# Editing an antibody Fv against a P-type ATPase

The target is a P-type transporting ATPase (HAD superfamily, subfamily IC) from Alcaligenaceae.

Target sequence (residues unprefixed): MQIGVLKLAGLETEQCAATLAGALKAINGVNAVEVSFKNSKATVSFNEDQVSSQRLQVAVEDAGYQIAKPVHGEDGACCGGCGG

Starting Fv (heavy chain H: and light chain L:, each numbered sequentially): VH: EVQLVESGGGLVQPGGSLRLSCAASGFTFSIFRMNWVRQAPGKGLEWVGEIRTKANSYTTHYAESVKGRFTISRDDSKNSLYLQMNSLKTEDTAVYYCARLNRLKFKDWSGKVFGSPWGQGTTVTVSS VL: DIVMTQTPLSLSVTPGQPASISCKSSQSLLYLNEFNFLNWVLQKPGQSPQRLIYEASLRDSGVPDRFSGSGSGTDFTLKISRVEAEDVGVYYCMQNKELYTFGQGTKLEIK

Predicted starting complex, target first:
């Protein structure tokens, strides 16, 4: 069980955040999802035997959002092993 | 149940216009990219174009054969996808399918598994 | 644009025998060193297309396990371990890595 933090670009409303949370939660092996509209990030609890961080990235991209690149001192959220 | 239902096909003369509609049900339409695919009589499947989501500012992409003549739009409040076809040519004669060509497989909040749905198609015939 | 090339274009199979269809892409369909965004779609006579395989090897719901997909990068194969009468139709490979491109189709018939 791992926690991944995905920094997002393009969240416009609370409803968009809720919709993205639903899409991520629909992925088999995802246990919990919290999408913060205010902080522009998704926190995902997932079974690493069933879901890769790359699959989460593809799901975010396909929903129409982007993983924001780190500005300073942070790892990108698109790679496996990112801290939660 | 997930469904896509096309309508608006018919007979039109070269140079004419026609608008196709696709009604979506059974899934959260607004978070998926949507596509039109066509099939000329006796031919294979040809991708026509896509429209992305509000998060991508509803950006569209088209096959070269239809660029500048066809316009894809959507109304997320009505769960509807549209194809406006202008300056129609005889080679545009085809069955037009509405399709969700998603790269991953999703479940809804009820646990129902969504595939990659296609509609039944609507026939467009362009002839004099 | 990514060009998709299928071989053979036509295939006639005795019931119960295996079948194999090849699909080649002009560019790699591998994304993030994990996903091959290659799909197999079947159009049965008089019906709308239906997806069988996504991500090169994963079966959609309800697809019998006699259908299997394999391959990576640019070379992909669909295999049917034991062809049944209901399997007749046209099989298309389709890439959805960068926009969408269909192969020419392979017509499967029972002889």
């Amino acid at each position: 069980m791992q926690i991944g933090v995905l920094k997002l670009a393009g969240l416009e409303t609370e409803q968009c955040a809720a919709t993205l949370a639903g899409a991520l939660k629909a992925i088999n092996g995802v246990n919990a999802v919290e999408v913060s509209f205010k902080n522009s990030k998704a926190t995902v609890s997932f079974n690493e035997d069933q879901v890769s961080s790359q699959r989460l990235q593809v799901a975010v991209e396909d929903a129409g959002y982007q993983i924001a690149k780190p500005v300073h001192g942070e790892d990108g959220a698109c790679c496996g092993g990112c801290g939660g | 149940e997930v469904q896509l239902v096309e309508s608006g096909g018919g007979l039109v003369q070269p140079g004419g216009s026609l608008r196709l509609s696709c009604a979506a049900s059974g899934f959260t339409f607004s978070i998926f990219r949507m596509n039109w695919v066509r099939q000329a009589p006796g031919k294979g499947l040809e991708w026509v174009g896509e429209i992305r989501t509000k998060a991508n500012s509803y950006t569209t992409h088209y096959a070269e054969s239809v660029k500048g003549r066809f316009t894809i739009s959507r109304d997320d409040s009505k769960n509807s996808l549209y194809l406006q076809m202008n300056s129609l040519k005889t080679e545009d004669t085809a069955v037009y399918y509405c399709a969700r060509l998603n790269r991953l497989k999703f479940k809804d909040w009820s646990g129902k598994v969504f595939g990659s749905p296609w509609g039944q198609g609507t026939t467009v015939t362009v002839s004099s | 644009d990514i060009v998709m090339t299928q071989t053979p274009l036509s295939l006639s199979v005795t019931p119960g025998q295996p079948a194999s269809i090849s699909c080649k892409s002009s560019q790699s369909l591998l994304y993030l060193n994990e996903f091959n965004f290659l799909n197999w779609v079947l159009q049965k006579p008089g019906q709308s297309p239906q997806r069988l395989i996504y991500e090169a090897s994963l079966r959609d719901s309800g697809v019998p396990d006699r259908f299997s997909g394999s391959g990576s990068g640019t070379d992909f194969t669909l295999k049917i371990s034991r062809v049944e009468a209901e399997d007749v139709g046209v099989y298309y490979c389709m890439q959805n890595k960068e926009l969408y491109t269909f192969g020419q189709g392979t017509k499967l018939e029972i002889k």

All structures and binding outcomes here are computed, and none is measured.

## H:R103N

Does H:R103N make this a better or a worse binder?

Prediction: A far worse binder. In CDR-H3, H:Arg103 forms a salt bridge with the target's Asp62. With asparagine, the Fv cannot be placed reliably, plausibly because a short, neutral amide cannot replace that charge pair. The starting Fv remains the working design.

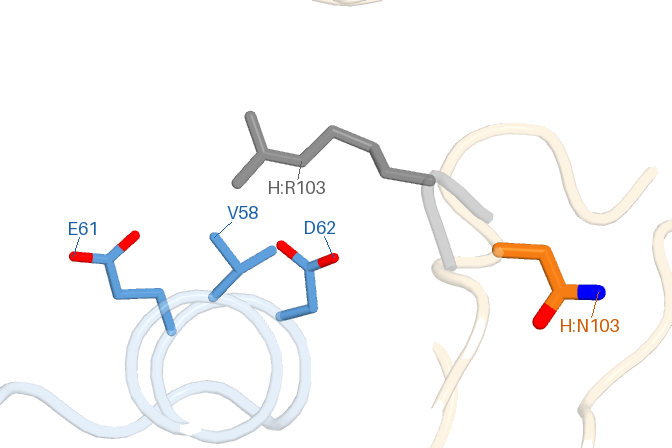
H:R103N overlaid on the earlier pose near Val58, Glu61 and Asp62, with the old side chain gray, the new one orange and target residues blue. Each close-up shows one of several predicted models, with close polar atoms joined by dashes; the description keeps to bonds found in a majority of the models.

## H:V113P

With H:V113P, does the binder become less sticky toward the target?

Prediction: No, it becomes stickier. H:Val113 has no lasting contact, whereas proline rests against Asn28 in a target loop. The pose shifts, H:Lys105 also meets Asn28, and L:Glu34 loses its hydrogen bond to Ser52. Proline's constrained backbone may shape CDR-H3 to suit this loop. The edit joins the working design.

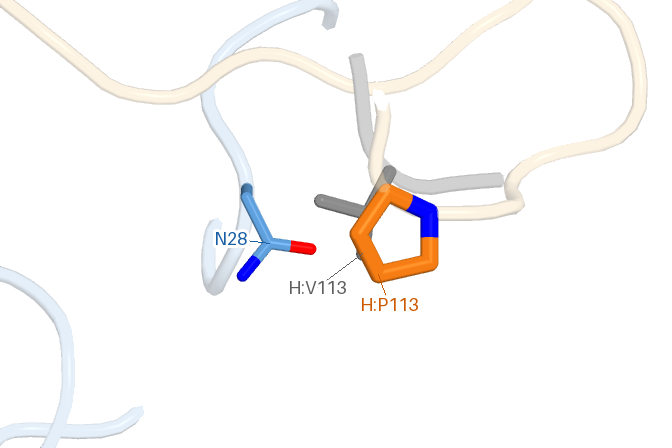
H:V113P beside Asn28, with the earlier binder overlaid on the variant's pose.

## H:L104F and L:F37L

True or false: H:L104F with L:F37L strengthens binding.

Prediction: False; binding gets much weaker. H:Leu104 lies against Arg55, Val58 and Ala59 on a target helix, and L:Phe37 also touches Val58. The variant yields no dependable pose. Both replacements are hydrophobic, suggesting that shape matters here, but their effects cannot be separated. Neither is kept.

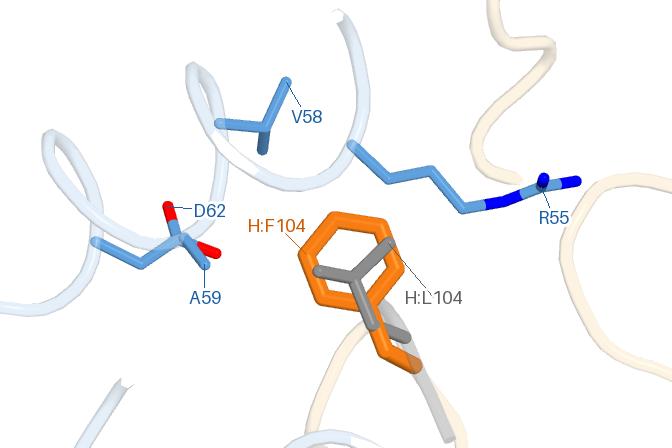
H:L104F with Arg55, Val58, Ala59 and Asp62.

## H:F106Y

Does H:F106Y strengthen or weaken the complex?

Prediction: It strengthens it. Both rings at this CDR-H3 position sit against Ala26 and Ile27, where a target helix gives way to a loop. Tyrosine adds a polar hydroxyl, but the unchanged contacts leave the gain unexplained. The working design takes the edit.

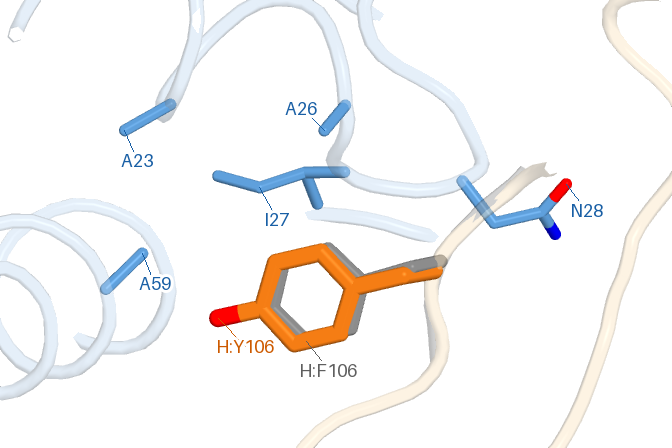
H:F106Y with Ala23, Ala26, Ile27 and Asn28.

## H:Y106W

Would H:Y106W make the binder better?

Prediction: Probably not; it looks far worse. Tryptophan leaves Ala26 and Ile27 for Ala23 and Ala59, while H:Lys105 and H:Pro113 stop packing against Asn28. A new H:Arg103 salt bridge to Glu61 and the restored L:Glu34 bond to Ser52 do not compensate. The larger ring may not fit tyrosine's site. H:Tyr106 stays.

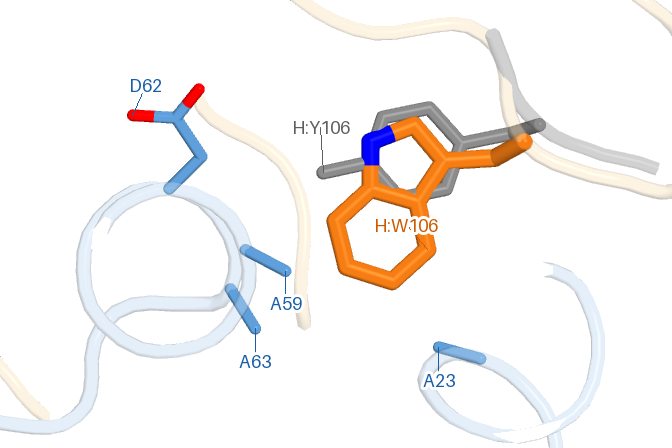
H:Y106W near Ala23 and Ala59, with the earlier binder overlaid on the variant's pose.

## H:A55S and H:P113H

Do H:A55S and H:P113H give a better or a worse binder?

Prediction: A worse binder. In CDR-H2, H:Ala55 touches Gly64 and Tyr65; serine keeps Tyr65 and hydrogen-bonds to the Ala63 backbone. H:His113 adds a hydrogen bond to Asn28, yet H:Lys105 loses its packing and backbone bond there, and H:Lys107 loses its bond to the Lys25 backbone. These losses may outweigh the gains, though neither edit is tested alone. Both are dropped.

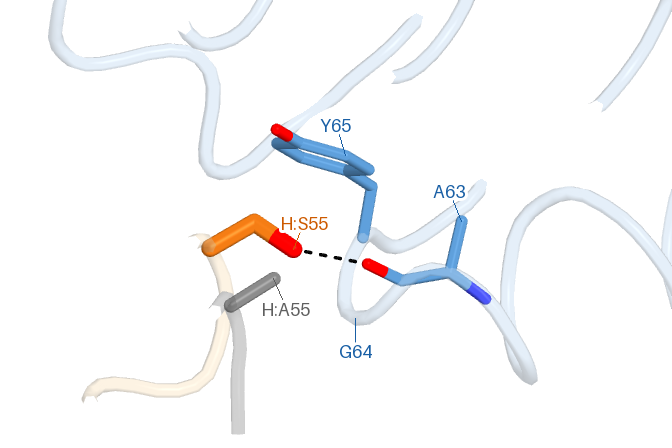
H:A55S with Ala63, Gly64 and Tyr65.

## H:F114D and L:N36Y

With H:F114D and L:N36Y, does the binder become less sticky?

Prediction: No, it becomes stickier. These positions, in CDR-H3 and CDR-L1 respectively, make no persistent target contact before or after. The only new contact is H:Lys107 against Asn28. The effect may be indirect, and neither edit can be credited individually. Both enter the working design.

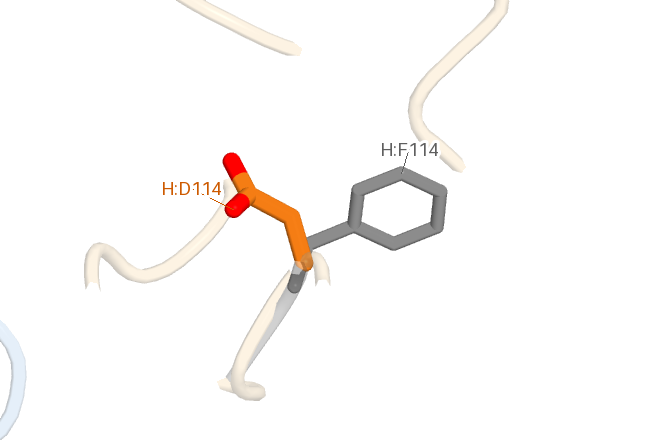
H:F114D, with no target residue close enough to draw.

## H:K105R and H:Y106R

True or false: H:K105R with H:Y106R strengthens binding.

Prediction: False; binding gets much weaker. H:Arg105 still touches Asn28 but lacks lysine's backbone hydrogen bond to it. H:Arg106 still meets Ala26 and Ile27, although a flexible, charged chain may suit these nonpolar residues less than a ring does. Among other shifts, H:Lys107 leaves Ile27 and H:Thr53 stops packing against Ala63. Either edit could be responsible, and neither is kept.

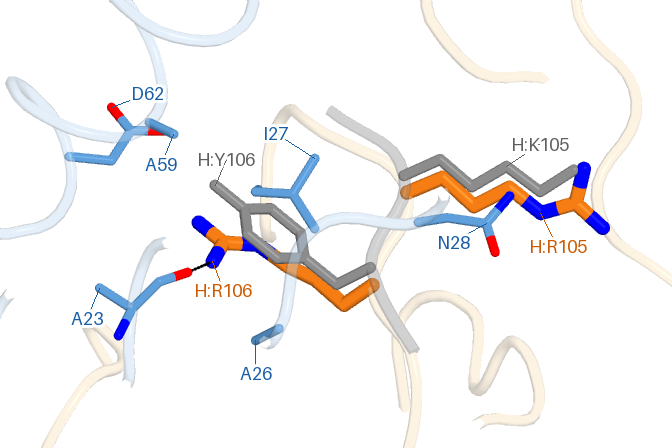
H:K105R and H:Y106R with Ala26, Ile27 and Asn28.

## H:A55H and L:F35Q

Do H:A55H and L:F35Q strengthen or weaken the complex?

Prediction: They do neither. Histidine keeps alanine's contacts with Gly64 and Tyr65 and also reaches Cys16. In CDR-L1, glutamine only grazes Gln54, Arg55 and Val58, which L:Phe35 covers. A gain may offset a loss, or both may matter little. The working design is unchanged.

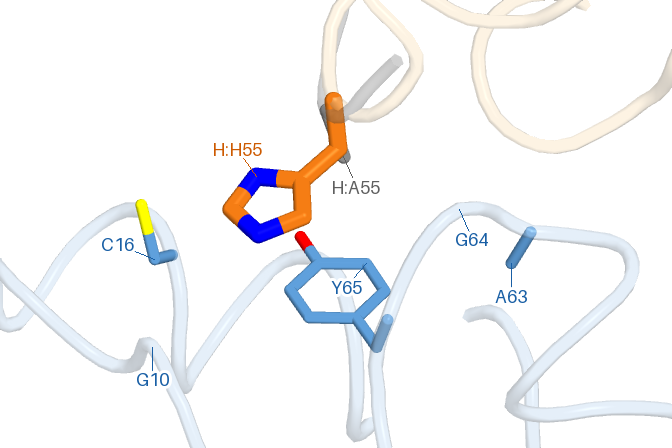
H:A55H with Cys16, Gly64 and Tyr65.

## H:L104Y

Would H:L104Y make the binder better?

Prediction: Probably not; it looks far worse. Tyrosine keeps Arg55 but trades Val58 and Ala59 for Ile27, Val51 and a hydrogen bond to the Gln50 backbone. L:Phe37 also loses Val58, and H:Lys107 loses Asn28. As the earlier phenylalanine variant also hints, a ring may be too bulky for leucine's place on the helix. H:Leu104 stays.

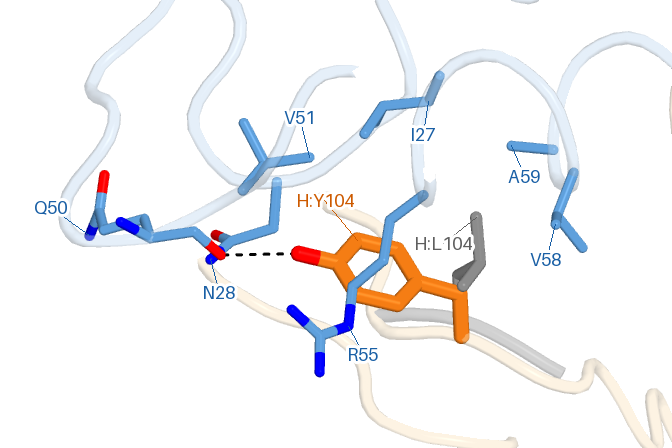
H:L104Y with Ile27, Gln50, Val51, Arg55 and Val58.

## H:K107T

Does H:K107T make this a better or a worse binder?

Prediction: Neither; it stays comparable. Threonine gives up lysine's hydrogen bonds to the Lys25 and Val30 backbones and its packing against Ala26 and Ile27. It retains the Asn28 contact and the main-chain bond with Ala26, and adds a second bond to that backbone. Lysine's long side chain appears dispensable, but the working design retains it.

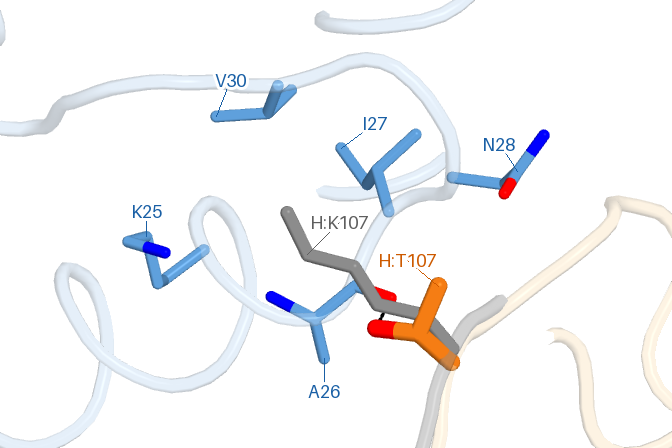
H:K107T with Lys25, Ala26, Asn28 and Val30.

## H:K107M and L:Y31I

With H:K107M and L:Y31I, does the binder become less sticky?

Prediction: Yes, less sticky. Of lysine's contacts, methionine preserves only the Ala26 main-chain bond and the packing against Asn28. In CDR-L1, L:Tyr31 leans on Val58 and hydrogen-bonds to Glu61, while the shorter, nonpolar isoleucine does neither. Both positions lose contacts, so the cost cannot be assigned to one. Neither edit is kept.

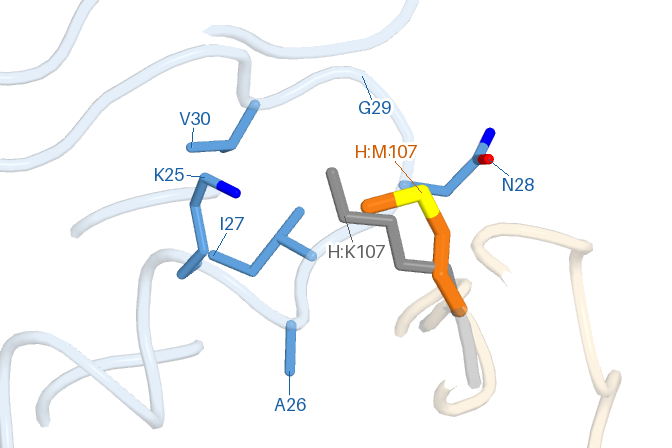
H:K107M with the target stretch from Lys25 to Val30.

## H:K107I

True or false: H:K107I strengthens binding.

Prediction: False; binding is essentially unchanged. Isoleucine cannot make lysine's side-chain hydrogen bonds, but it touches Ala26 and Asn28 and holds the main-chain bond to Ala26. Together with threonine, it suggests that the backbone matters more here than charge. H:Lys107 stays.

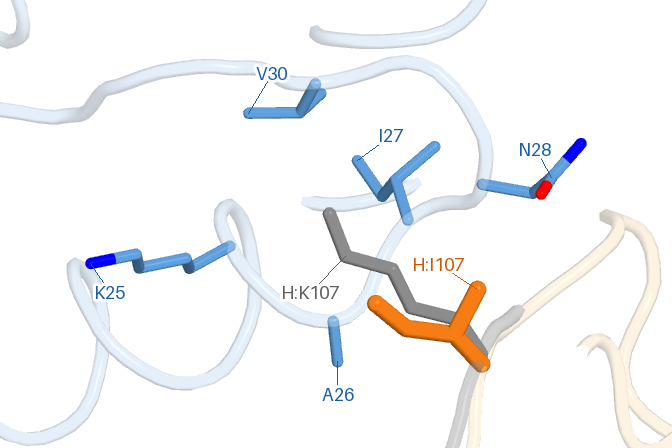
H:K107I with Lys25, Ala26, Asn28 and Val30.

## H:P113F

Does H:P113F strengthen or weaken the complex?

Prediction: It weakens it. Phenylalanine presses against Asn28, which proline now only brushes, and H:Ile31 and L:Glu34 regain Thr19 and Ser52. However, H:Lys105 loses its hold on Asn28 and H:Lys107 its bond to Lys25, just as in the H:His113 variant. Proline's value probably lies in positioning these neighbors, and it stays.

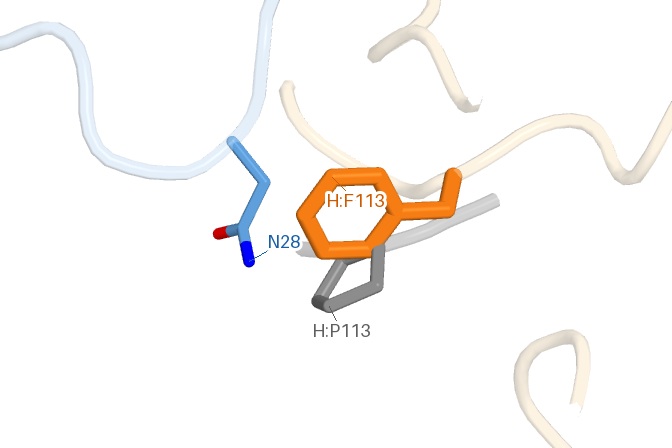
H:P113F beside Asn28.

## L:E55Y

Would L:E55Y make the binder better?

Prediction: Probably not; it looks worse. In CDR-L2, L:Glu55 forms a salt bridge with the target's Arg55. Tyrosine lies against that arginine but offers no opposite charge, which likely explains the decline. Elsewhere, H:Arg103 gains packing against Val58 and H:Thr53 loses it against Ala63. L:Glu55 stays.

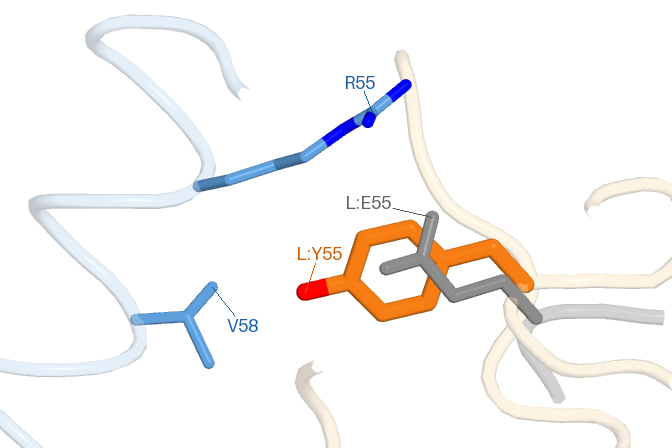
L:E55Y with the target's Arg55 and Val58.

## H:N56S

Does H:N56S give a better or a worse binder?

Prediction: Neither; it stays comparable. In CDR-H2, H:Asn56 only skims Glu61 through Gly64, and the smaller serine skims Gly64 alone. There seems to be little interaction to lose. The edit is not carried forward.

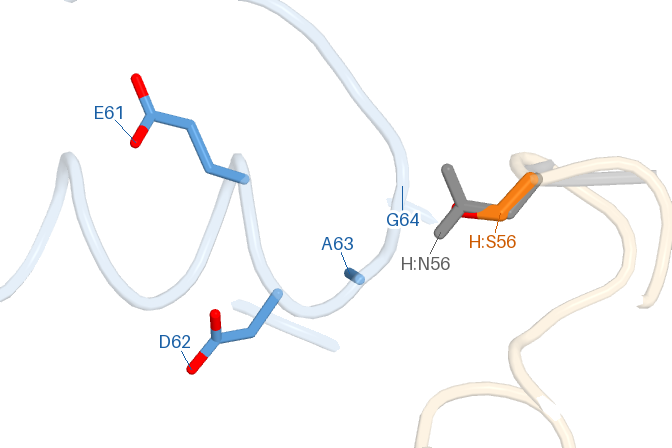
H:N56S with Glu61, Asp62, Ala63 and Gly64.

## The resulting design

The best design overall carries H:F106Y, H:V113P, H:F114D and L:N36Y, and is predicted to bind far better than the start, with a confidently modelled interface.

Final sequence: VH: EVQLVESGGGLVQPGGSLRLSCAASGFTFSIFRMNWVRQAPGKGLEWVGEIRTKANSYTTHYAESVKGRFTISRDDSKNSLYLQMNSLKTEDTAVYYCARLNRLKYKDWSGKPDGSPWGQGTTVTVSS VL: DIVMTQTPLSLSVTPGQPASISCKSSQSLLYLNEFYFLNWVLQKPGQSPQRLIYEASLRDSGVPDRFSGSGSGTDFTLKISRVEAEDVGVYYCMQNKELYTFGQGTKLEIK

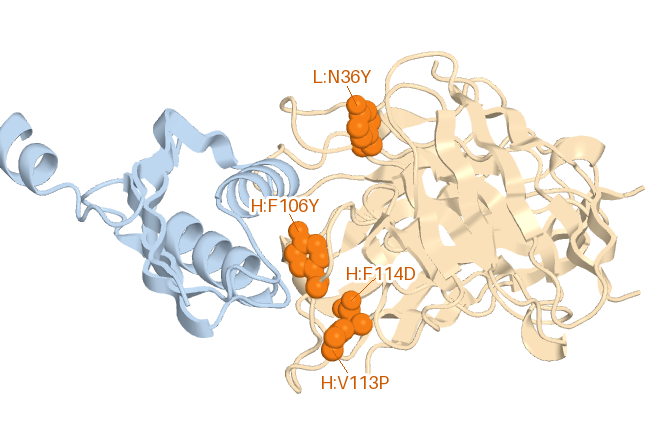
The whole final complex, with the target pale blue, the binder pale orange and side chains that differ from the start as orange spheres.

## What this target wants from a binder

Along the target helix from Gln54 to Ala63, the predictions favor hydrophobic packing flanked by charge pairs. Leucine at H:104 and the rings of L:Tyr31, L:Phe35 and L:Phe37 surround Val58, while H:Arg103 pairs with Asp62 and L:Glu55 with Arg55.

From Ala26 to Asn28, they favor tyrosine at H:106, backbone hydrogen bonds from H:105 and H:107, and proline at H:113, probably for loop shape. H:Asp114 and L:Tyr36 are favored as a pair despite making no lasting contact. H:107 tolerates threonine or isoleucine, and H:56 tolerates serine.

The predictions argue against removing either salt bridge, placing aromatic rings at H:104 or H:113, or enlarging H:106 to tryptophan, even when such edits add new contacts.